Q: The target is a bacterial acylphosphatase: MNKRLKITIEGEVQGVSFRYYAKAEADSLGLQGYIKNLPDGSVYVEVEGSDNALSKFVTWCHDGPKHAQVREINVDSVSELKGFKEFEIQFQ

The starting antibody Fv, numbered sequentially along each chain, is: VH: QVQLVQSGAEVKKPGASVKVSCKASGYDFTYNPINWMRQAPGQGLEWMGWIILHKGNRKYADKFQGRVTFTLDTSISTAYMELSRLRSDDTAVYYCARFRFQPEGAEDYWGQGTLVTVSS VL: DVVMTQSPLSLPVTLGQPASISCRSSQSLRRSNRGSYFHWYLQKPGQSPQLLIYKGSNRASGVPDRFSGSGSGTDFTLKISRVEAEDVGVYYCMQDLPFTRTFGQGTKLEIK

Backbone model:
């Protein structure tokens, strides 16, 4: 059963290629959704997939890429899917 | 409809331990930390730390390191805070809380508080 | 540790008048050019604390627009444009700079 996570990532997470590496991770896990920078310096993700793949993705988000400093993440789990076809990087 | 419901008031003697429960309903805290705070009578709020189910991570405030333990029971969606070697100045109302910041807005979920009285 | 210092600690106010509460942190609470690792809470008598202002200046859900937060870096201010009876309680500032949280001492607002 697939579900959708809404993830807000706090910390030193912009300007460190977070979105690029997150896309690579999501693609390798077979996840779909999008990732974008928010004006307050955080990173926002919506991601859909299996419980197992989503758990691995959240684990990755806690660590982030080499130069990121992830302070905290906020995750909402929702059952309603949006039906994303790929995982894409969005620019405001 | 999100609720954090805490266990009832406790009276303890110095040297004992207390375990306060915090049951979550209407909310999935698997990926989000539960924070613990306390408030001594007539005093301000004091942060004690947090626990998150995912990866089993915990953080304890320095003041409580070595005396406090946070645990979770996922089968009943309940977080626990245990404070050992109680002293009279541990008398306080203890709170669990979830802080939430998302693009659409921010809101917190706080338990109703649990009074722990430590007296001889 | 980050120390949060509120002033005043006691604030008697005439109903309908403005009120202002200050909070100073021992360290900069700047975020990446936007907002601050800084929040205001209100604890009404007999209740759990409730979020009022988050990330320096954003009102939480359901908070009236007579409440406003300002400041950055180390100096922050909460203003109430017109105090109402329901505003009675203790106001706390709180910082959430990485991995810890620290509250100010509280400011007790009362109607005189």
């Amino acid at each position: 059963m697939n579900k959708r996570l809404k993830i807000t990532i706090e910390g030193e997470v912009q300007g460190v290629s977070f979105r690029y590496y997150a896309k690579a991770e999501a693609d390798s896990l077979g996840l779909q959704g999008y990732i974008k920078n928010l004006p307050d310096g955080s990173v926002y993700v919506e991601v859909e997939g299996s419980d197992n793949a989503l758990s691995k993705f959240v684990t990755w988000c806690h660590d982030g890429p080499k130069h990121a400093q992830v302070r905290e993440i906020n995750v909402d789990s929702v059952s309603e899917l949006k039906g994303f076809k790929e995982f894409e990087i969005q620019f405001q | 409809q999100v609720q954090l419901v805490q266990s009832g008031a406790e009276v303890k003697k110095p040297g004992a331990s207390v375990k306060v429960s915090c049951k979550a309903s209407g909310y999935d805290f698997t990926y989000n930390p539960i924070n613990w705070m306390r408030q001594a009578p007539g005093q301000g709020l004091e942060w004690m730390g947090w626990i998150i189910l995912h990866k089993g991570n915990r953080k304890y405030a320095d003041k409580f390191q070595g005396r406090v333990t946070f645990t979770l029971d996922t089968s009943i969606s309940t977080a626990y805070m245990e404070l050992s070697r109680l002293r009279s100045d541990d008398t306080a109302v203890y709170y669990c809380a979830r802080f939430r910041f998302q693009p659409e807005g921010a809101e917190d979920y706080w338990g109703q508080g649990t009074l722990v009285t430590v007296s001889s | 540790d980050v120390v949060m210092t509120q002033s005043p600690l006691s604030l008697p106010v005439t109903l309908g008048q403005p009120a202002s509460i200050s909070c100073r942190s021992s360290q900069s609470l700047r975020r990446s050019n936007r907002g601050s690792y800084f929040h205001w809470y209100l604890q009404k008598p007999g209740q759990s604390p409730q979020l009022l202002i988050y990330k320096g200046s954003n009102r939480a859900s359901g908070v009236p627009d007579r409440f406003s937060g300002s400041g950055s870096g180390t100096d922050f201010t909460l203003k109430i444009s017109r105090v109402e009876a329901e505003d009675v309680g203790v106001y706390y500032c709180m910082q959430d700079l990485p991995f810890t949280r620290t509250f100010g001492q509280g400011t007790k607002l009362e109607i005189k």

A: The structures and binding outcomes discussed here are all computed, not measured.

Q: Which way does affinity shift with heavy glutamine 102 to lysine plus light aspartate 96 to glutamine?

A: Neither way; predicted affinity is about the same, so the starting design stays. Heavy Lys102 forms a salt bridge with target Asp76 but gives up hydrogen bonds to target Thr8 and the backbone of Lys6 and Asn74. Light Gln96 adds a hydrogen bond to target Glu72, while heavy Glu104 loses its salt bridge to target Lys6. Gains and losses may cancel.

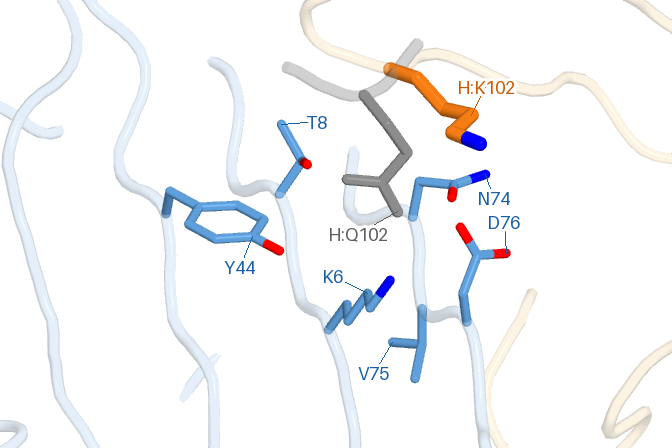
Heavy glutamine 102 to lysine, with the old side chain gray, the new one orange, and target residues including Lys6, Thr8, Asn74 and Asp76 blue. Here and below, any dashes link polar atoms that lie close in one sampled model; the text follows the consensus of the predictions, so the two can differ.

Q: Does heavy proline 103 to threonine weaken or strengthen the association?

A: It is predicted to weaken it. The proline rests against target Leu38 and Tyr44, whereas the variant cannot be placed reliably on the target. A rigid, nonpolar ring may suit that patch better than a small polar side chain.

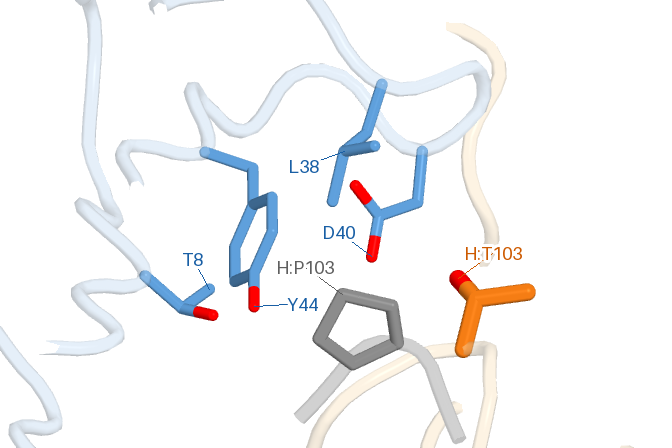
Heavy proline 103 to threonine, overlaid on the earlier pose beside target Leu38 and Tyr44.

Q: Is light aspartate 96 to arginine worth making?

A: Probably, yes. A gain in binding is predicted, and this becomes the best design so far. The aspartate only grazes target Arg71, but arginine forms salt bridges with target Glu10 and Glu72. Its length and positive charge seem well matched to this acidic pair. Heavy Phe99 also gains a backbone hydrogen bond to target Asn74.

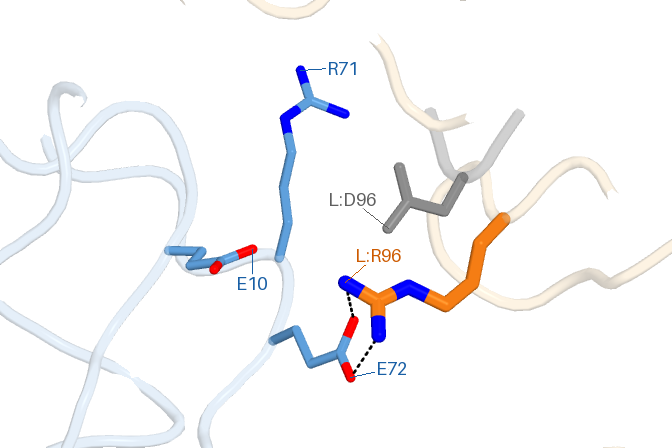
Light aspartate 96 to arginine, with target Glu10, Arg71 and Glu72.

Q: Can you tell me whether heavy histidine 54 to valine with heavy arginine 100 to glycine improves or worsens binding?

A: It worsens predicted binding greatly. Beforehand, the histidine lies against target Thr59 and His62, and the arginine touches target Asn74 and pairs with Asp76. The variant has no dependable pose. Losing that charge pair could matter, but this comparison cannot separate the substitutions.

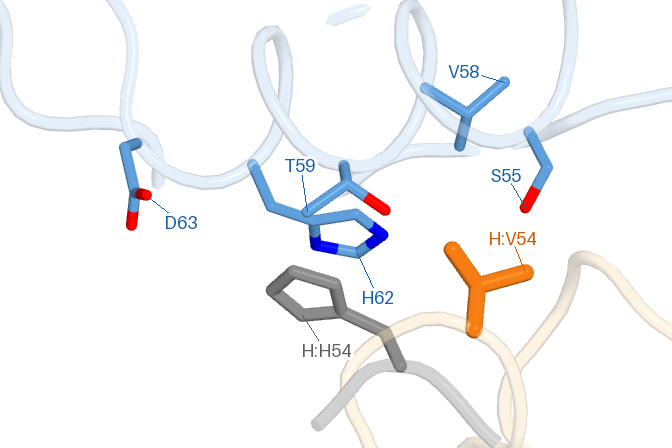
Heavy histidine 54 to valine, near target Val58, Thr59 and His62.

Q: How would you rate heavy tyrosine 31 to phenylalanine together with heavy asparagine 32 to leucine?

A: Very harmful, by prediction. The tyrosine sits on target Leu5, Val58 and Val75, and the asparagine hydrogen-bonds to that same Val75's backbone. The new contacts are uncertain. Both substitutions remove polar groups, so this largely hydrophobic patch may need hydrogen bonding too.

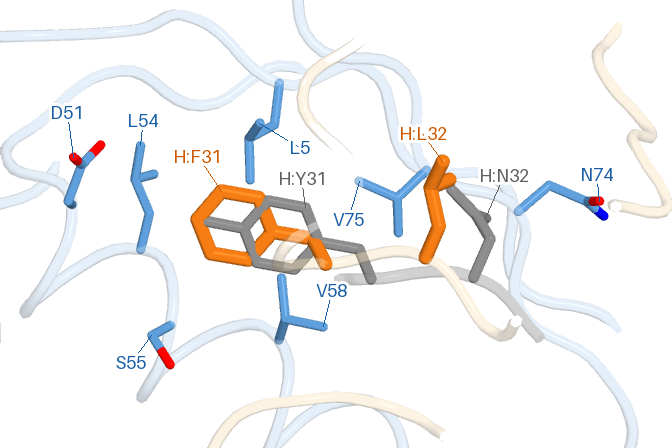
Heavy tyrosine 31 to phenylalanine and asparagine 32 to leucine, with target Leu5, Val58 and Val75.

Q: Do heavy arginine 98 to tyrosine and heavy phenylalanine 101 to leucine make a better binder?

A: No, a worse one is predicted. Heavy Arg98 hydrogen-bonds to target Asn74 and the Val75 backbone and forms a salt bridge with Asp76; tyrosine hardly reaches that strand. Heavy Leu101 makes closer contact with target Glu10 and Asn74 than the phenylalanine does, so the missing arginine is the likelier cause.

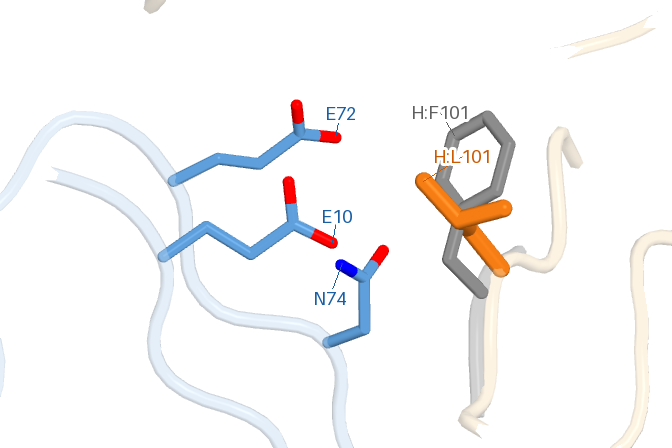
Heavy phenylalanine 101 to leucine, with target Glu10, Glu72 and Asn74.

Q: In which direction does affinity move with heavy arginine 100 to glycine plus heavy glutamine 102 to isoleucine?

A: Sharply downward, in the predictions. No reliable arrangement emerges, but glycine cannot keep the salt bridge to target Asp76, nor isoleucine the side-chain hydrogen bonds to target Lys6, Thr8 and Asn74. Both variants containing heavy Gly100 fare badly, which casts suspicion on it without isolating it.

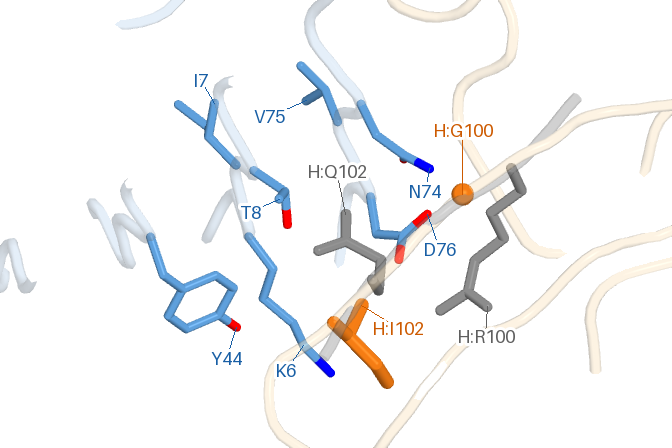
Heavy arginine 100 to glycine and glutamine 102 to isoleucine, with target Lys6, Thr8, Asn74 and Asp76.

Q: Does heavy lysine 55 to isoleucine with light arginine 34 to glycine weaken or strengthen the association?

A: It strengthens the modelled association, and both join light Arg96 in the best design so far. Heavy position 55 trades a salt bridge with target Asp63 for packing against His62, while heavy His54 shifts toward target Ser55 and Val58. Light Gly34 gives up most of the arginine's contact with target Pro39 and Asp40. Nonpolar packing may suit the target helix, though either substitution could supply the gain.

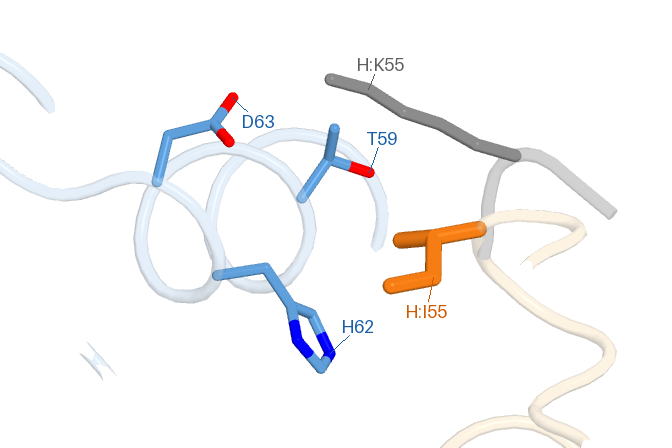
Heavy lysine 55 to isoleucine, with target Thr59, His62 and Asp63.

Q: What about heavy phenylalanine 99 to tyrosine with heavy phenylalanine 101 to isoleucine? Worth it?

A: Probably not; binding is predicted to fall steeply. Heavy Phe99 only brushes the target, but heavy Phe101 now spreads across target Thr8, Glu10, Glu72, Ile73 and Asn74. Isoleucine may cover those strands poorly, or the added hydroxyl may not fit. Without a trustworthy pose, the cause stays open.

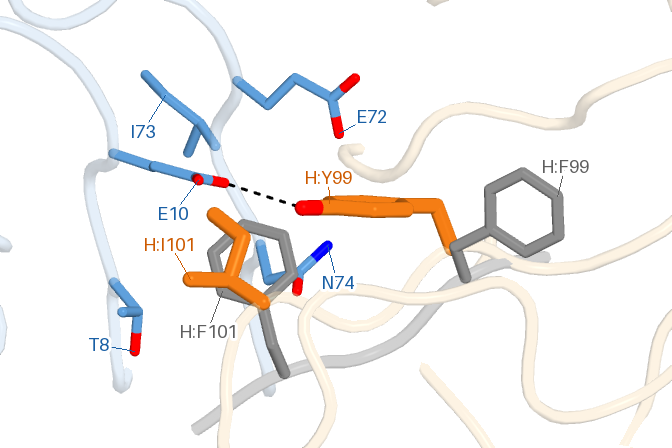
Heavy phenylalanine 99 to tyrosine and phenylalanine 101 to isoleucine, with target Thr8, Glu10, Glu72 and Asn74.

Q: Does heavy arginine 100 to histidine improve or worsen binding?

A: It is predicted to make binding much worse. The salt bridge with target Asp76 becomes a hydrogen bond, and heavy Phe101 loses touch with target Ile73. Histidine is shorter and mostly uncharged, so this single substitution suggests that arginine's charge and reach matter here.

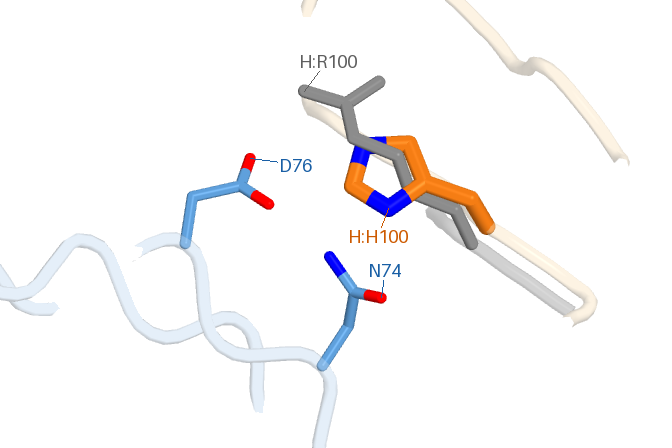
Heavy arginine 100 to histidine, with target Asn74 and Asp76.

Q: Rate heavy asparagine 32 to glutamate combined with heavy proline 103 to tryptophan.

A: Most likely harmful, with a large predicted loss. The variant's placement is unresolved. Glutamate cannot donate a side-chain hydrogen bond to the target Val75 backbone as asparagine can, and tryptophan may crowd the proline's spot on target Leu38 and Tyr44. Either could be responsible.

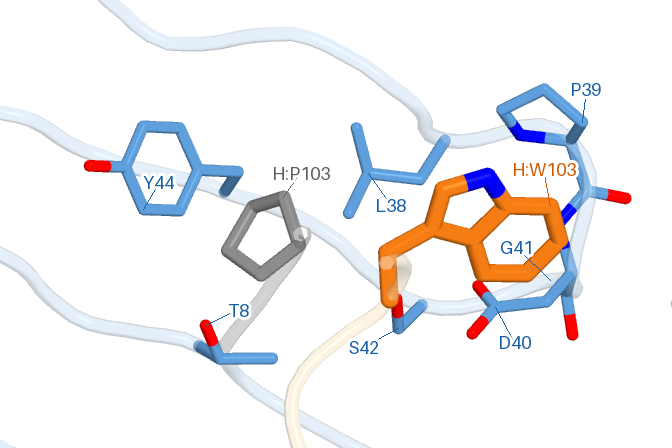
Heavy proline 103 to tryptophan, overlaid on the earlier pose near target Leu38, Asp40 and Tyr44.

Q: Does heavy histidine 54 to alanine make this a better binder?

A: No, it is expected to bind worse. The histidine lies against target Ser55 and Val58 and hydrogen-bonds to Thr59 and the Ser55 backbone. Alanine keeps only a glancing contact with target Thr59, and is probably too small to cover this part of the helix.

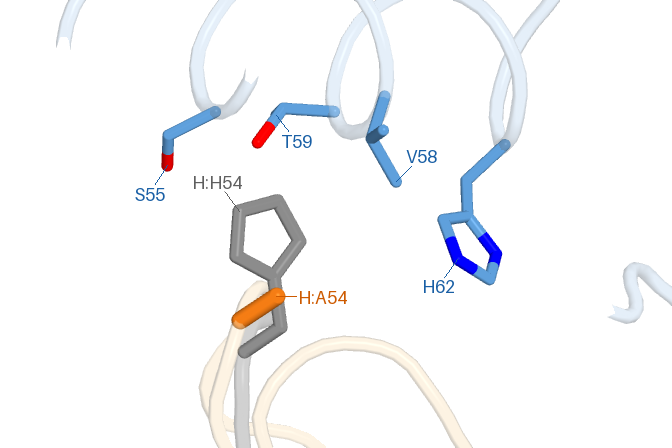
Heavy histidine 54 to alanine, with target Ser55, Val58 and Thr59.

Q: Predict how affinity shifts with heavy phenylalanine 99 to tyrosine plus light lysine 55 to serine.

A: Downward; computed affinity drops a long way. Light Lys55 forms salt bridges with target Glu10 and Asp40, which serine cannot replace. However, the variant finds no convincing pose, and heavy Tyr99 also appears in an earlier large loss, so the missing charge may not be the whole explanation.

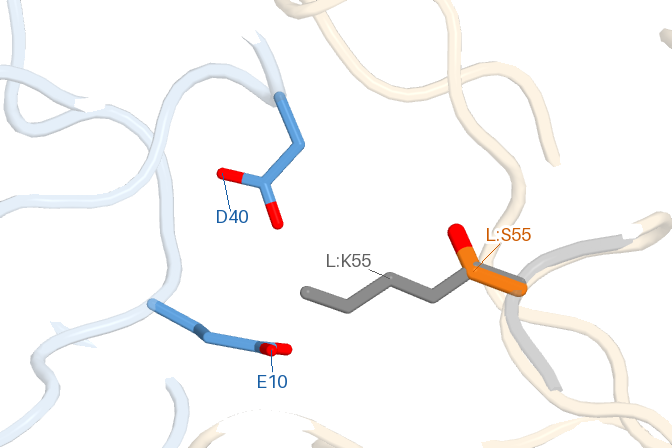
Light lysine 55 to serine, overlaid on the earlier pose with target Glu10 and Asp40.

Q: Is the association weaker or stronger with heavy proline 33 to tyrosine and heavy histidine 54 to valine?

A: Stronger, by prediction, and both carry into the best design so far. The proline scarcely meets target Ile73, whereas tyrosine reaches target His62 and Glu72. Valine keeps the packing on target Ser55 and Val58 that alanine lacks, and its backbone hydrogen-bonds to Thr59. Neither earns sole credit, but valine's acceptance here points further toward heavy Gly100 as the problem in their earlier pairing.

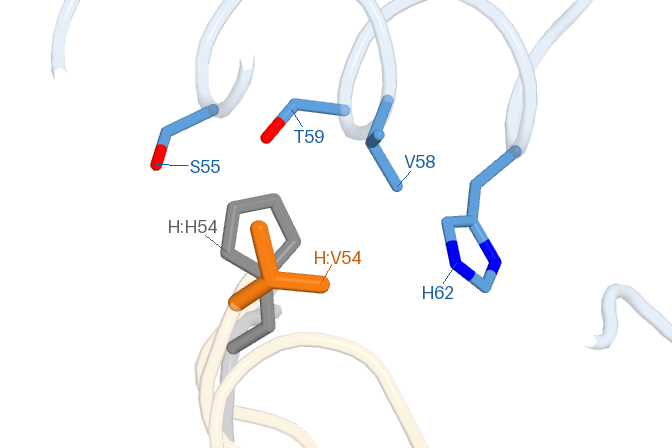
Heavy histidine 54 to valine, with target Ser55, Val58, Thr59 and His62.

Q: Would light arginine 31 to aspartate be worth it?

A: Not for binding; little change is expected, and it is not kept. The arginine pairs with target Glu10 and hydrogen-bonds to the Asp40 backbone, while aspartate makes no lasting contact. Light Tyr37 gains a hydrogen bond to target Arg71, which may compensate, and target Glu10 still has light Lys55 as a partner.

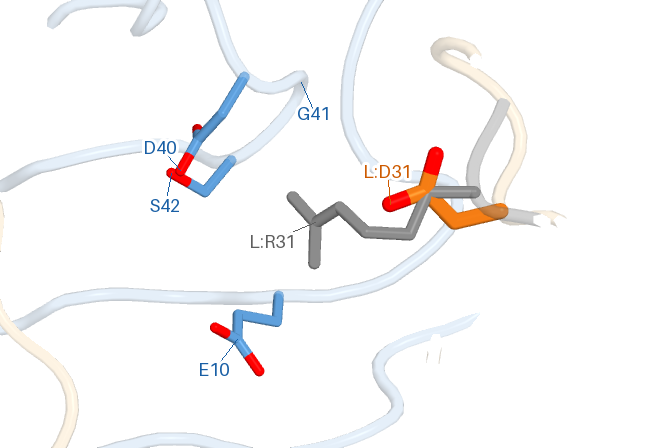
Light arginine 31 to aspartate, near target Glu10 and Asp40.

Q: Can you tell me whether heavy arginine 98 to serine with heavy arginine 100 to serine helps or hurts?

A: It hurts predicted binding badly. Heavy Ser98 loses the arginine's hold on target Asn74, Val75 and Asp76, and heavy Ser100 offers Asp76 only a hydrogen bond. Both salt bridges vanish, consistent with this site preferring long, positive side chains.

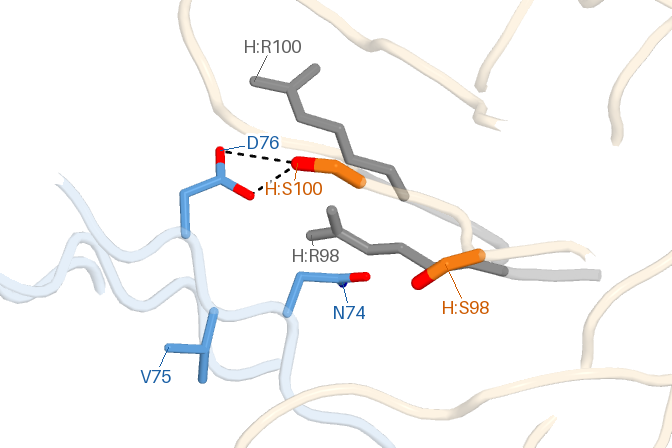
Heavy arginines 98 and 100 to serine, with target Asn74, Val75 and Asp76.

Q: Do heavy phenylalanine 101 to leucine and heavy glutamine 102 to isoleucine give a better binder?

A: No, predicted binding is about the same, so neither is kept. Leucine only skims the ring's former contacts, target Thr8, Glu10, Glu72 and Asn74. Isoleucine replaces the glutamine's hydrogen bonds with packing on target Asn74. New contacts elsewhere, including heavy Pro103 on target Thr8, may offset this, though the contacts do not fully explain the tolerance.

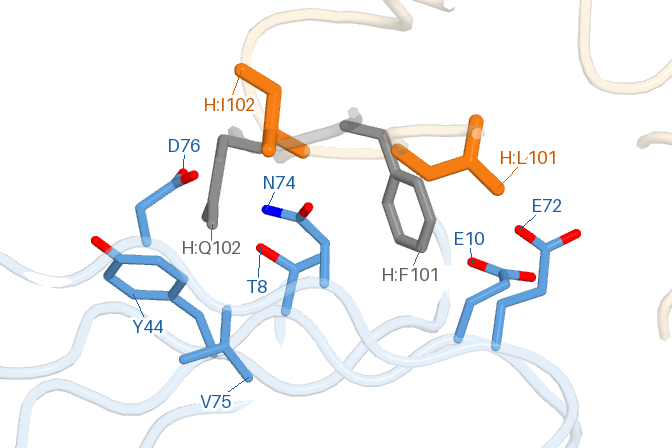
Heavy phenylalanine 101 to leucine and glutamine 102 to isoleucine, with target Thr8, Glu10, Glu72 and Asn74.

Q: Which design comes out best overall?

A: This one: VH: QVQLVQSGAEVKKPGASVKVSCKASGYDFTYNYINWMRQAPGQGLEWMGWIILVIGNRKYADKFQGRVTFTLDTSISTAYMELSRLRSDDTAVYYCARFRFQPEGAEDYWGQGTLVTVSS VL: DVVMTQSPLSLPVTLGQPASISCRSSQSLRRSNGGSYFHWYLQKPGQSPQLLIYKGSNRASGVPDRFSGSGSGTDFTLKISRVEAEDVGVYYCMQRLPFTRTFGQGTKLEIK

It carries heavy proline 33 to tyrosine, histidine 54 to valine and lysine 55 to isoleucine, plus light arginine 34 to glycine and aspartate 96 to arginine. It is predicted to bind far better than the start, with moderate confidence in the interface.

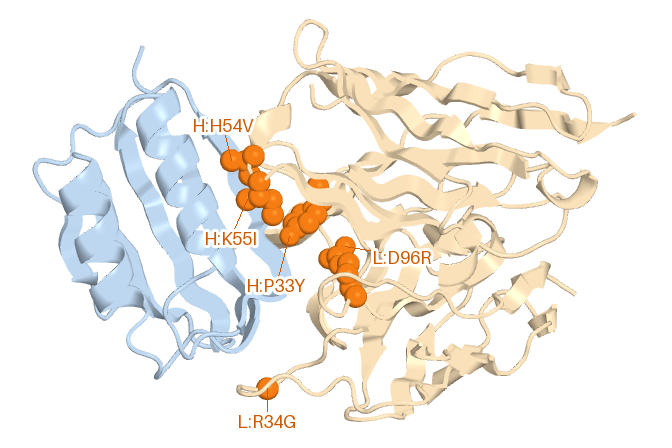
The whole final complex, with the target pale blue, the binder pale orange and side chains that differ from the start as orange spheres.

Q: What does this target want from a binder?

A: The predictions favor positive side chains facing its acidic strands. Heavy Arg98 and Arg100 meet target Asp76, light Lys55 meets target Glu10 and the loop residue Asp40, and light Arg101 meets target Glu72. Light Arg96 also helps when introduced, although its salt bridges are not evident in the final model.

Along the target helix, they favor packing from heavy Tyr31, Tyr33, Val54 and Ile55. They also favor keeping heavy Asn32 for its hydrogen bond to the target Val75 backbone, and compact heavy Pro103 against target Leu38 and Tyr44. Light position 31 and heavy position 102 appear more forgiving.

The clearest things to avoid are histidine at heavy 100, alanine at heavy 54 and threonine at heavy 103. Replacing heavy Asn32, heavy Arg98 or light Lys55, or putting tyrosine at heavy 99, also looks unfavorable, though that evidence comes only from paired substitutions.